# A helical minibinder against tachylectin

A tryptophan ends the target chain, offering a broad aromatic surface at one side of a site built from strands and short loops. The target was tachylectin from Streptacidiphilus jiangxiensis, possibly a single domain of it, and the binder was a three-helix protein of 70 residues. All structures and outcomes here are predictions from a model, plausible but never checked by measurement.

Target sequence: MTQVTSTFDGTGDIFAVDGSGNLFRYHAPNYYGSQRTQIGTSWNTMSQIVGVGNTTGSGSDDIIAVDASTGILYRYTGPNYYGSQKVQIGTSWNTMTNLAAIPGNGTTDLLATNISTQNLYRYTGPNYSGSTATQVGNGW

Starting binder: MSFKQQIKNAMLNFLASVLQKLGKASDKDIKKLVKFVKKGVKEISKKYSTPDDALKDIAKAAKKFKKKLK

This is the structural model for those sequences.
């Protein structure tokens, strides 16, 4: 596994990407490999992935991901996370690290660390616009 | 991403879901999460050489974090 993230849907499940770029869902509480479901391929193109729960009202969980080559932040809608259905929601996210979903006030918000300053920010979902950023830490 | 950063990221994601389940979203709650993750990353990154091997201990850390919030 090269990346793991919570599905952020209350189940305790995780999304994980292996060394070959395969995306899996593992089930709480034991995360047995025999019980995982493969849900995608070619996810090694993303530098970071974050499960954010159902942010679009579609009834399926969403994943946001940073394209390593472009720095573009995309939202993928479940259950299949097809690239043809992805939506660009941000740019310059290659300047950020340690992305993680957090709860907001009726939203799924995002923690992210600015690589150059080491400041930790909270962004308001579902689009995580830079205008929503508030600093919640430093030295990260 | 370095191994230590992979553990940090995994712990942030796992433990933030604990806050979601408890309905805790304040900046104070987030700062508690950040502090707990810093400690946990040190401990878990010393025990393991891959994130896969660390997943069970990361899940155990989530249970400990939940108890600290109550």
């Amino acid at each position: 596994m090269t990346q793991v993230t919570s599905t952020f849907d209350g189940t305790g499940d995780i999304f994980a990407v292996d060394g070959s770029g395969n995306l899996f869902r593992y089930h709480a509480p034991n995360y047995y490999g025999s019980q995982r479901t493969q849900i995608g391929t070619s996810w090694n193109t993303m530098s970071q992935i974050v499960g954010v729960g159902n942010t679009t009202g579609s009834g399926s969980d969403d994943i946001i991901a940073v394209d390593a080559s472009t720095g573009i932040l995309y939202r993928y809608t479940g259950p299949n996370y097809y690239g043809s259905q992805k939506v660009q929601i941000g740019t310059s996210w290659n300047t950020m690290t340690n992305l993680a979903a957090i709860p907001g006030n009726g939203t799924t918000d995002l923690l992210a660390t600015n690589i150059s300053t080491q400041n930790l920010y909270r962004y308001t979902g579902p689009n995580y616009s830079g205008s929503t950023a508030t600093q919640v830490g430093n030295g990260w | 991403m370095s191994f230590k950063q992979q553990i940090k990221n995994a712990m942030l994601n796992f433990l933030a879901s604990v806050l979601q389940k408890l309905g805790k979203a304040s900046d104070k709650d987030i700062k508690k999460l950040v502090k707990f993750v810093k400690k946990g990353v040190k401990e878990i990154s010393k025990k393991y050489s891959t994130p896969d091997d660390a997943l069970k201990d990361i899940a155990k850390a989530a249970k400990k974090f939940k108890k600290k919030l109550k």

Binder helix 1 lay across target T5, F8 and A100, and the loop after it passed target P103. Helix 2 reached target R122 and W140, while helix 3 met target M1 and I14. Each candidate carried replacements in the binder and was compared with the reference, the best design up to that point.

## Helix 1 and the loop beside target P103

Q5Y, Q6G, K21T and A25L together were computed to be strongly unfavorable. In the starting design, binder Q5 and Q6 only grazed the target, K21 rested against target G10, and A25 lay on target P103 and G104 with its backbone hydrogen-bonded to R122. The candidate could not be placed reliably, so no new contacts could be read. Glycine may have loosened helix 1, but no single cause was isolated.

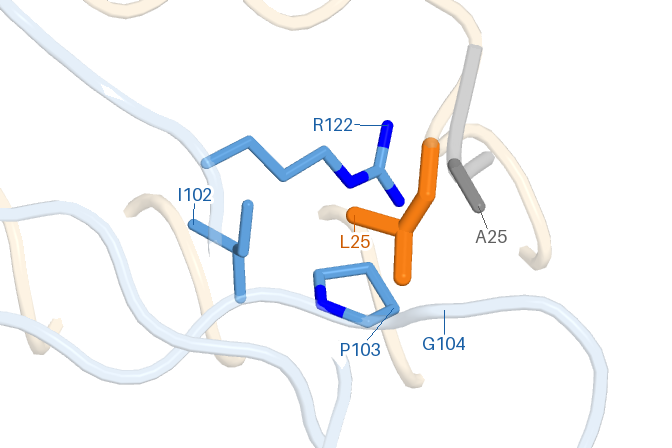
A25L, laid onto the earlier design's pose, with the old side chain in gray, the new one in orange and target I102, P103, G104 and R122 in blue. These views use one predicted model apiece and draw its polar contacts as dashes; the discussion ignores those that don't recur across predictions.

The pairing of K24R with L33Q was computed to be unfavorable, and again the binder's position became uncertain. Binder K24 had brushed target P103, and L33, on helix 2, had brushed target I102 and L111. A polar glutamine may have suited that hydrophobic neighborhood poorly.

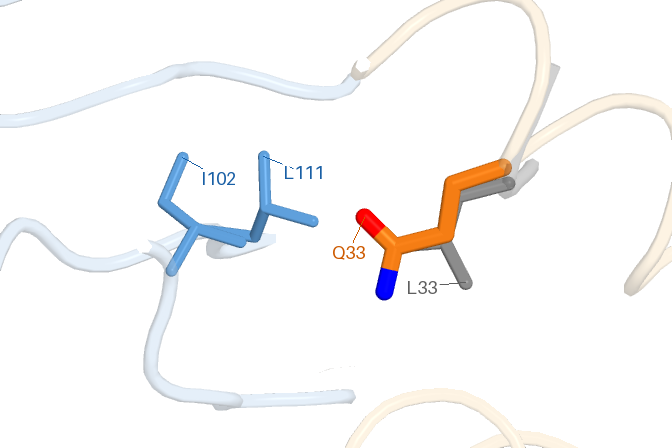
L33Q beside target I102 and L111.

L12I with P51M also came out unfavorable in the computation. On helix 1, isoleucine kept the leucine's contacts with target A100 and W140. On helix 3, methionine reached target V4, where proline had only skimmed M1. These contacts did not explain the setback, though isoleucine's lower helix propensity might have contributed.

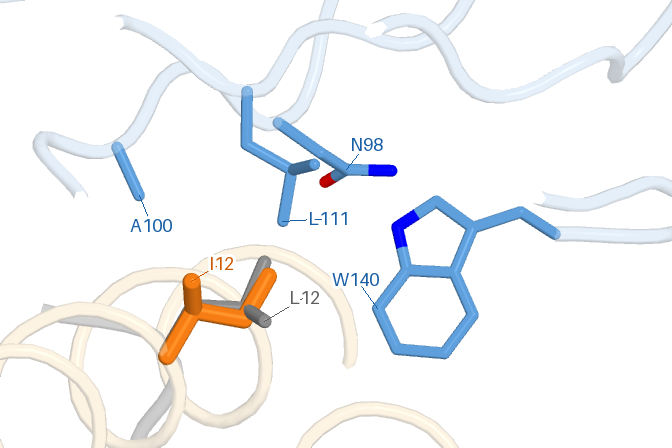
L12I among target N98, A100, L111 and W140.

N13K and A25S were computed to be neutral, and the starting design remained the reference. Lysine gave up the asparagine's hydrogen bond to target T5 but reached the backbone of target I49 and touched L99. Serine kept target P103 and the backbone bond to R122 while losing G104. Gains and losses may have canceled.

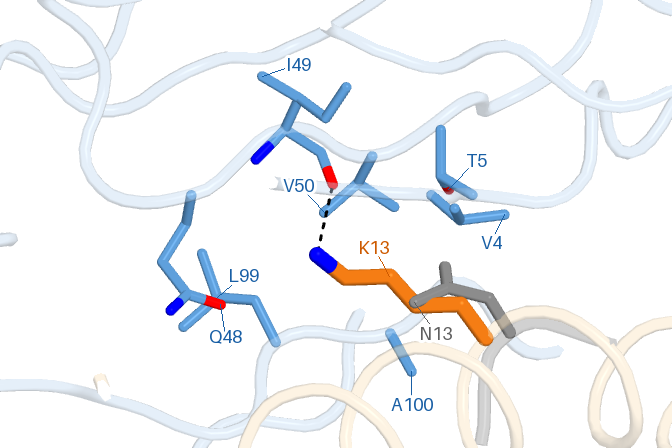
N13K with target T5, I49, L99 and A100.

## The two ends of the interface

A25K combined with P51L was computed to be strongly favorable and became the reference. In the loop, K25 retained target P103 and the backbone bond to R122, and traded G104 for a hydrogen bond with target N105. At the opposite end, L51 settled against target M1, Q3 and V4, far more than proline had covered, and nearby binder L55 picked up target M1 and Y31. A long polar side chain at one edge and a hydrophobic one at the other plausibly secured the binder, though their shares could not be separated.

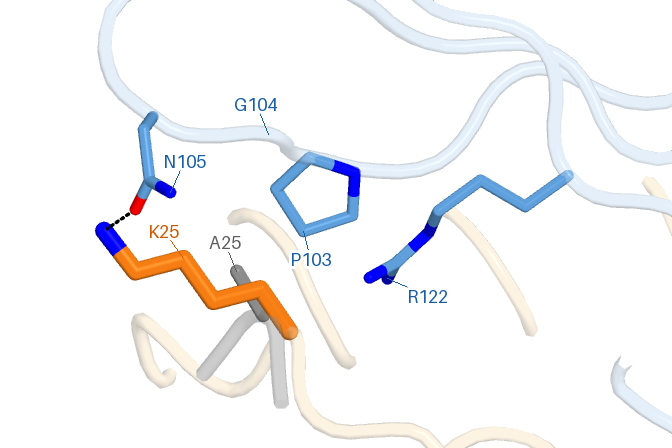
A25K beside target P103, G104, N105 and R122.

## Helix 1 across the central strands

Adding Q6M and N13R was computed to be favorable, and both were carried forward. Methionine lay against target T2 as glutamine had. Arginine lost the asparagine's hydrogen bond to target T5, but kept contact with T5, A100 and the L99 backbone while adding bonds to Q48 and the I49 backbone. Its length and multiple donors seem well suited to spanning these groups, although M6 may also have helped.

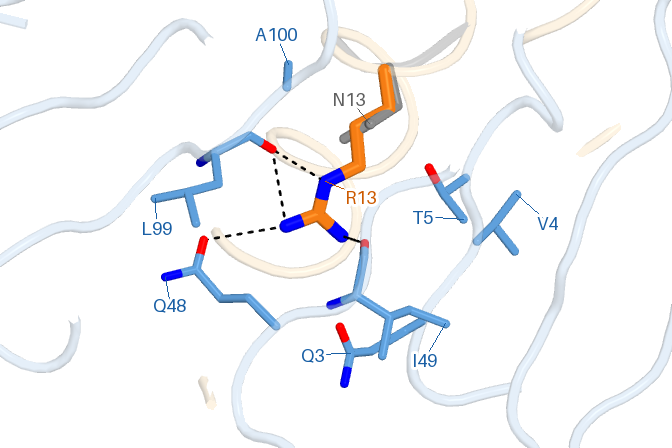
N13R among target T5, Q48, I49, L99 and A100.

The candidate carrying M6Q, N9D, K24N and K31Q was computed to be strongly unfavorable. Restoring glutamine at binder position 6 lost target T2, while N24 stayed as marginal as the lysine. D9 and Q31, both at previously peripheral positions, gained hydrogen bonds to the backbones of target N98 and V136, respectively. Extra hydrogen bonds were evidently no guarantee, and the contacts left the size of the loss unexplained.

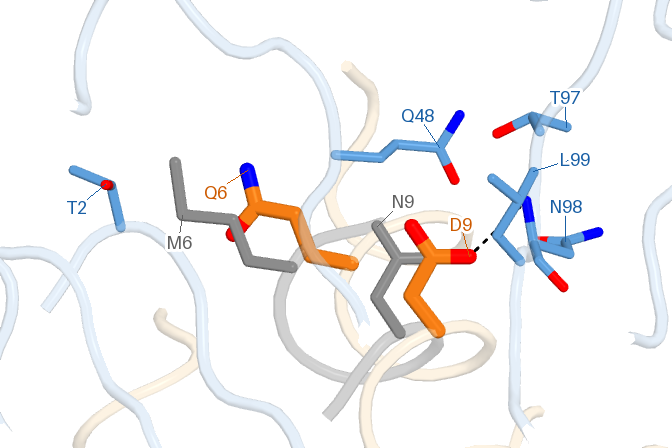
N9D and M6Q near target T2, T97, N98 and L99.

For L12V with S17A, the computed effect was strongly unfavorable too. Binder L12 had nestled among target N98, A100, L111 and W140, whereas valine reached only A100 and W140. Alanine preserved the serine's contact with target F8. The shorter, β-branched valine was the likelier culprit, in keeping with the earlier isoleucine result.

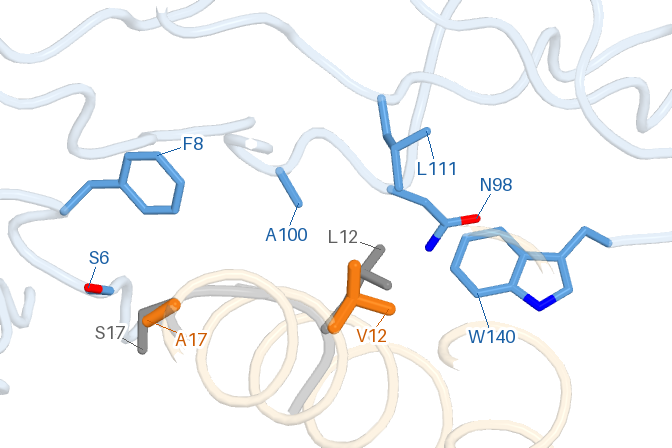
L12V and S17A with target F8, N98, A100, L111 and W140.

L12M, R13H, Q20V and K24M were jointly computed to be very unfavorable. M12 lost target N98, and M24 still only grazed target P103. H13 bonded to target T5 and the L99 backbone but no longer to Q48 or I49. V20 touched target F8 and P103, yet could not reproduce the glutamine's hydrogen bond to the F8 backbone. Helix 1 had thus shed several polar attachments, a possible source of the loss.

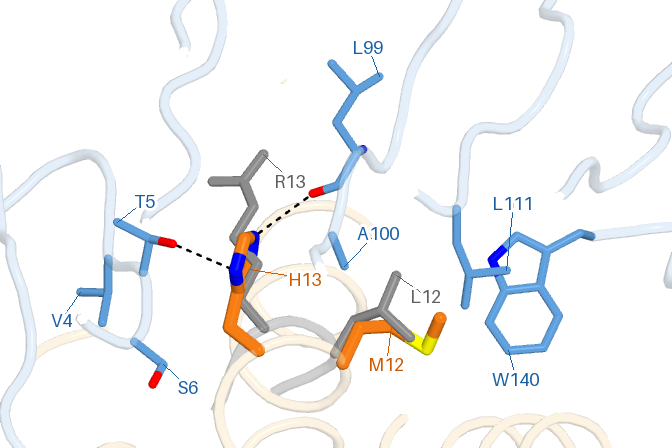
R13H and L12M near target T5, L99, A100, L111 and W140.

R13K with V34A made no appreciable computed difference and was not adopted. Lysine kept the bonds to target Q48 and the I49 backbone, losing the one to L99. On helix 2, alanine still touched target W140, as valine had. A long, positively charged donor seemed to serve position 13 in either form.

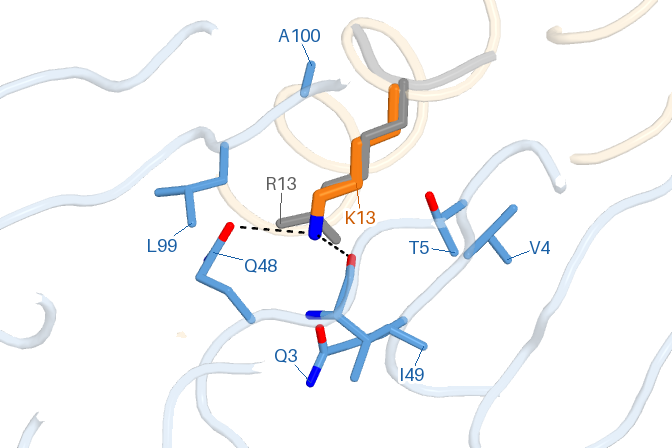
R13K among target T5, Q48, I49, L99 and A100.

## The loop and helix 2 along target I102 and R122

K24R and S26A were computed to be unfavorable. Arginine stayed at the fringe of target P103. A26 moved against target I102 and P103 and formed a backbone hydrogen bond with the latter, where serine had only brushed R122. However, binder K25 lost target P103, L12 lost L111, and R13 lost Q48, so the new loop arrangement may have come at its neighbors' expense.

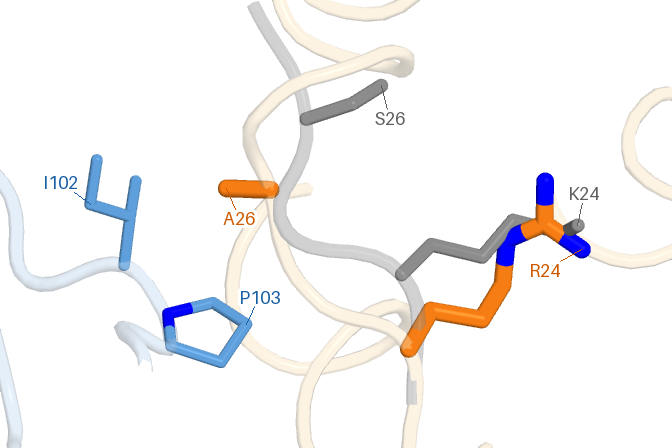
S26A and K24R beside target I102 and P103.

The set K8E, L19F, I30R and K31F was computed to be strongly unfavorable, leaving no dependable model of the complex. Binder K8 had lain against target N98 and W140, L19 against P103, and I30 against I102 and L111, while K31 was peripheral. Arginine at 30 was a natural suspect, bringing charge to a hydrophobic patch near target R122, but it was never tested alone.

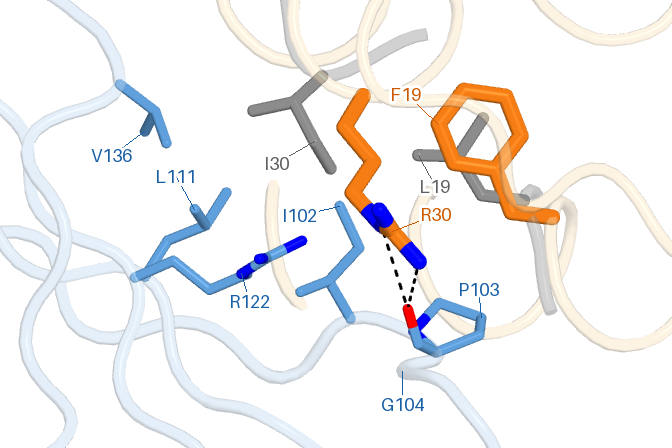
I30R and L19F near target I102, P103, L111 and R122.

## The flanking contacts at target V4 and W140

D27F with L51K likewise proved strongly unfavorable by computation, with no trustworthy placement. Phenylalanine removed the carboxylate that had formed a salt bridge with target R122. Lysine put a charge where leucine had covered target M1, Q3 and V4. Either could have unseated its end of the binder.

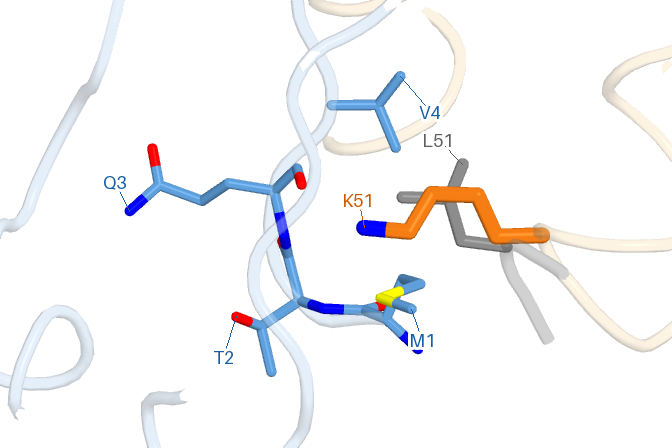
L51K beside target M1, T2, Q3 and V4.

Combining S17A and V34A was computed to be unfavorable. The alanines still touched target F8 and W140, respectively, but binder L12 lost target A100 and L111, and R13 lost Q48. V34A had been tolerated alongside R13K, so its effect may have depended on context, or S17A may have carried a cost here.

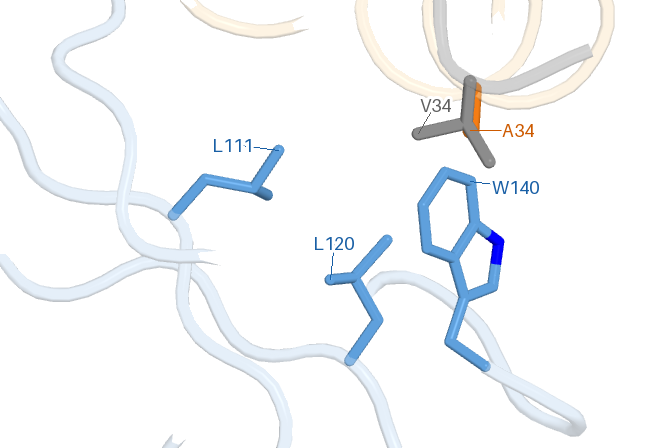
V34A with target L111, L120 and W140.

## Helices 1 and 3 around target I14 and Y31

M1R, Q5M, K21R and L55I together were computed to be unfavorable. Binder positions 1 and 21 made little contact before or after. M5 lost the glutamine's hydrogen bond to target N98, although binder K8 and N9 now bonded to that residue. I55 shifted to target V4, leaving the I14 and Y31 surface that leucine had covered, which may have been the more costly change.

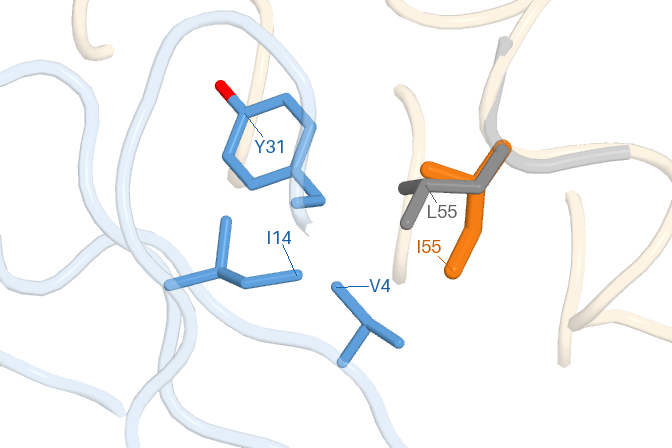
L55I near target V4, I14 and Y31.

F14L, A16G, S17A and D52E were computed to be favorable and entered the reference together. L14 kept target I14 but gave up the phenylalanine's contact with Y31, and G16, like alanine, only skimmed the target. A17 retained target F8, and E52 retained the hydrogen bond to the target M1 backbone. Smaller side chains may have let helix 1 sit differently, as binder R13 gained the target V4 backbone. Still, the losses at L12 and R13 seen with S17A and V34A recurred, so the contacts did not clearly account for the gain.

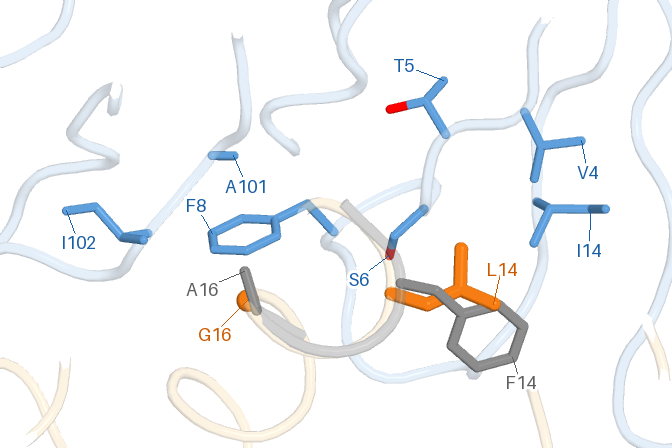
F14L and A16G with target F8, I14, A101 and I102.

The computed effect of K4E with A59F was neutral, and neither was kept. Binder position 4 stayed clear of the target. F59 covered target I14 and Y31, where alanine had hardly reached Y31, but binder L14 moved from target I14 to V4. The ring may simply have taken over surface already in use.

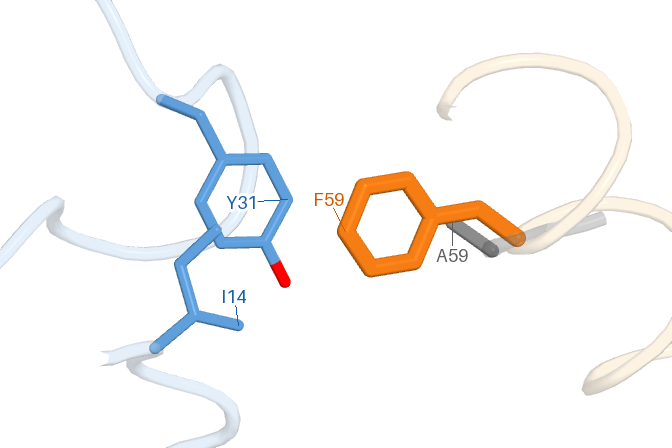
A59F beside target I14 and Y31.

L14K with D27E was computed to be strongly unfavorable. K14 only grazed target G12 and Y31, and both it and binder L55 lost target I14. E27 kept its negative charge but lost the salt bridge to target R122, lying loosely near Q135 and V136. Charge seemed misplaced at 14, and the extra methylene at 27 may have spoiled the pairing geometry.

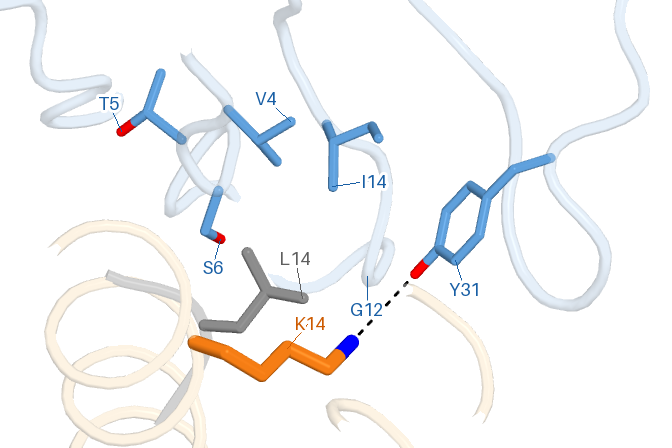
L14K among target V4, G12, I14 and Y31.

## What the site asks of a binder

The best design carried Q6M, N13R, F14L, A16G, S17A, A25K, P51L and D52E. It was computed to be much more favorable than the start, with a confidently predicted interface.

Final binder: MSFKQMIKNAMLRLLGAVLQKLGKKSDKDIKKLVKFVKKGVKEISKKYSTLEDALKDIAKAAKKFKKKLK

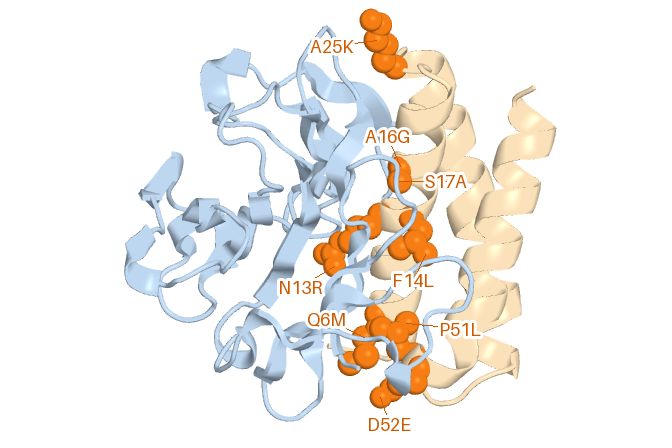
The whole final complex, with the target in pale blue, the binder in pale orange and the side chains that differ from the start as orange spheres.

The predictions favor hydrophobic side chains at both flanks: binder L12, V34 and V37 against target W140, I30 against target I102 and L111, and L14, L51 and L55 over the surface formed by target M1, V4, I14 and Y31. Between the flanks, they favor arginine or lysine at binder position 13 to reach the target backbone, glutamine at 20 for the F8 backbone, and small residues at 16 and 17. Around the loop, they favor lysine at 25 for target N105 and aspartate at 27 for target R122.

The modelled results argue against charge at binder positions 14, 30 and 51, β-branched replacements for the leucines at 12 and 55, and loss of the aspartate at 27. Because replacements always came in groups, each of these preferences remains an inference.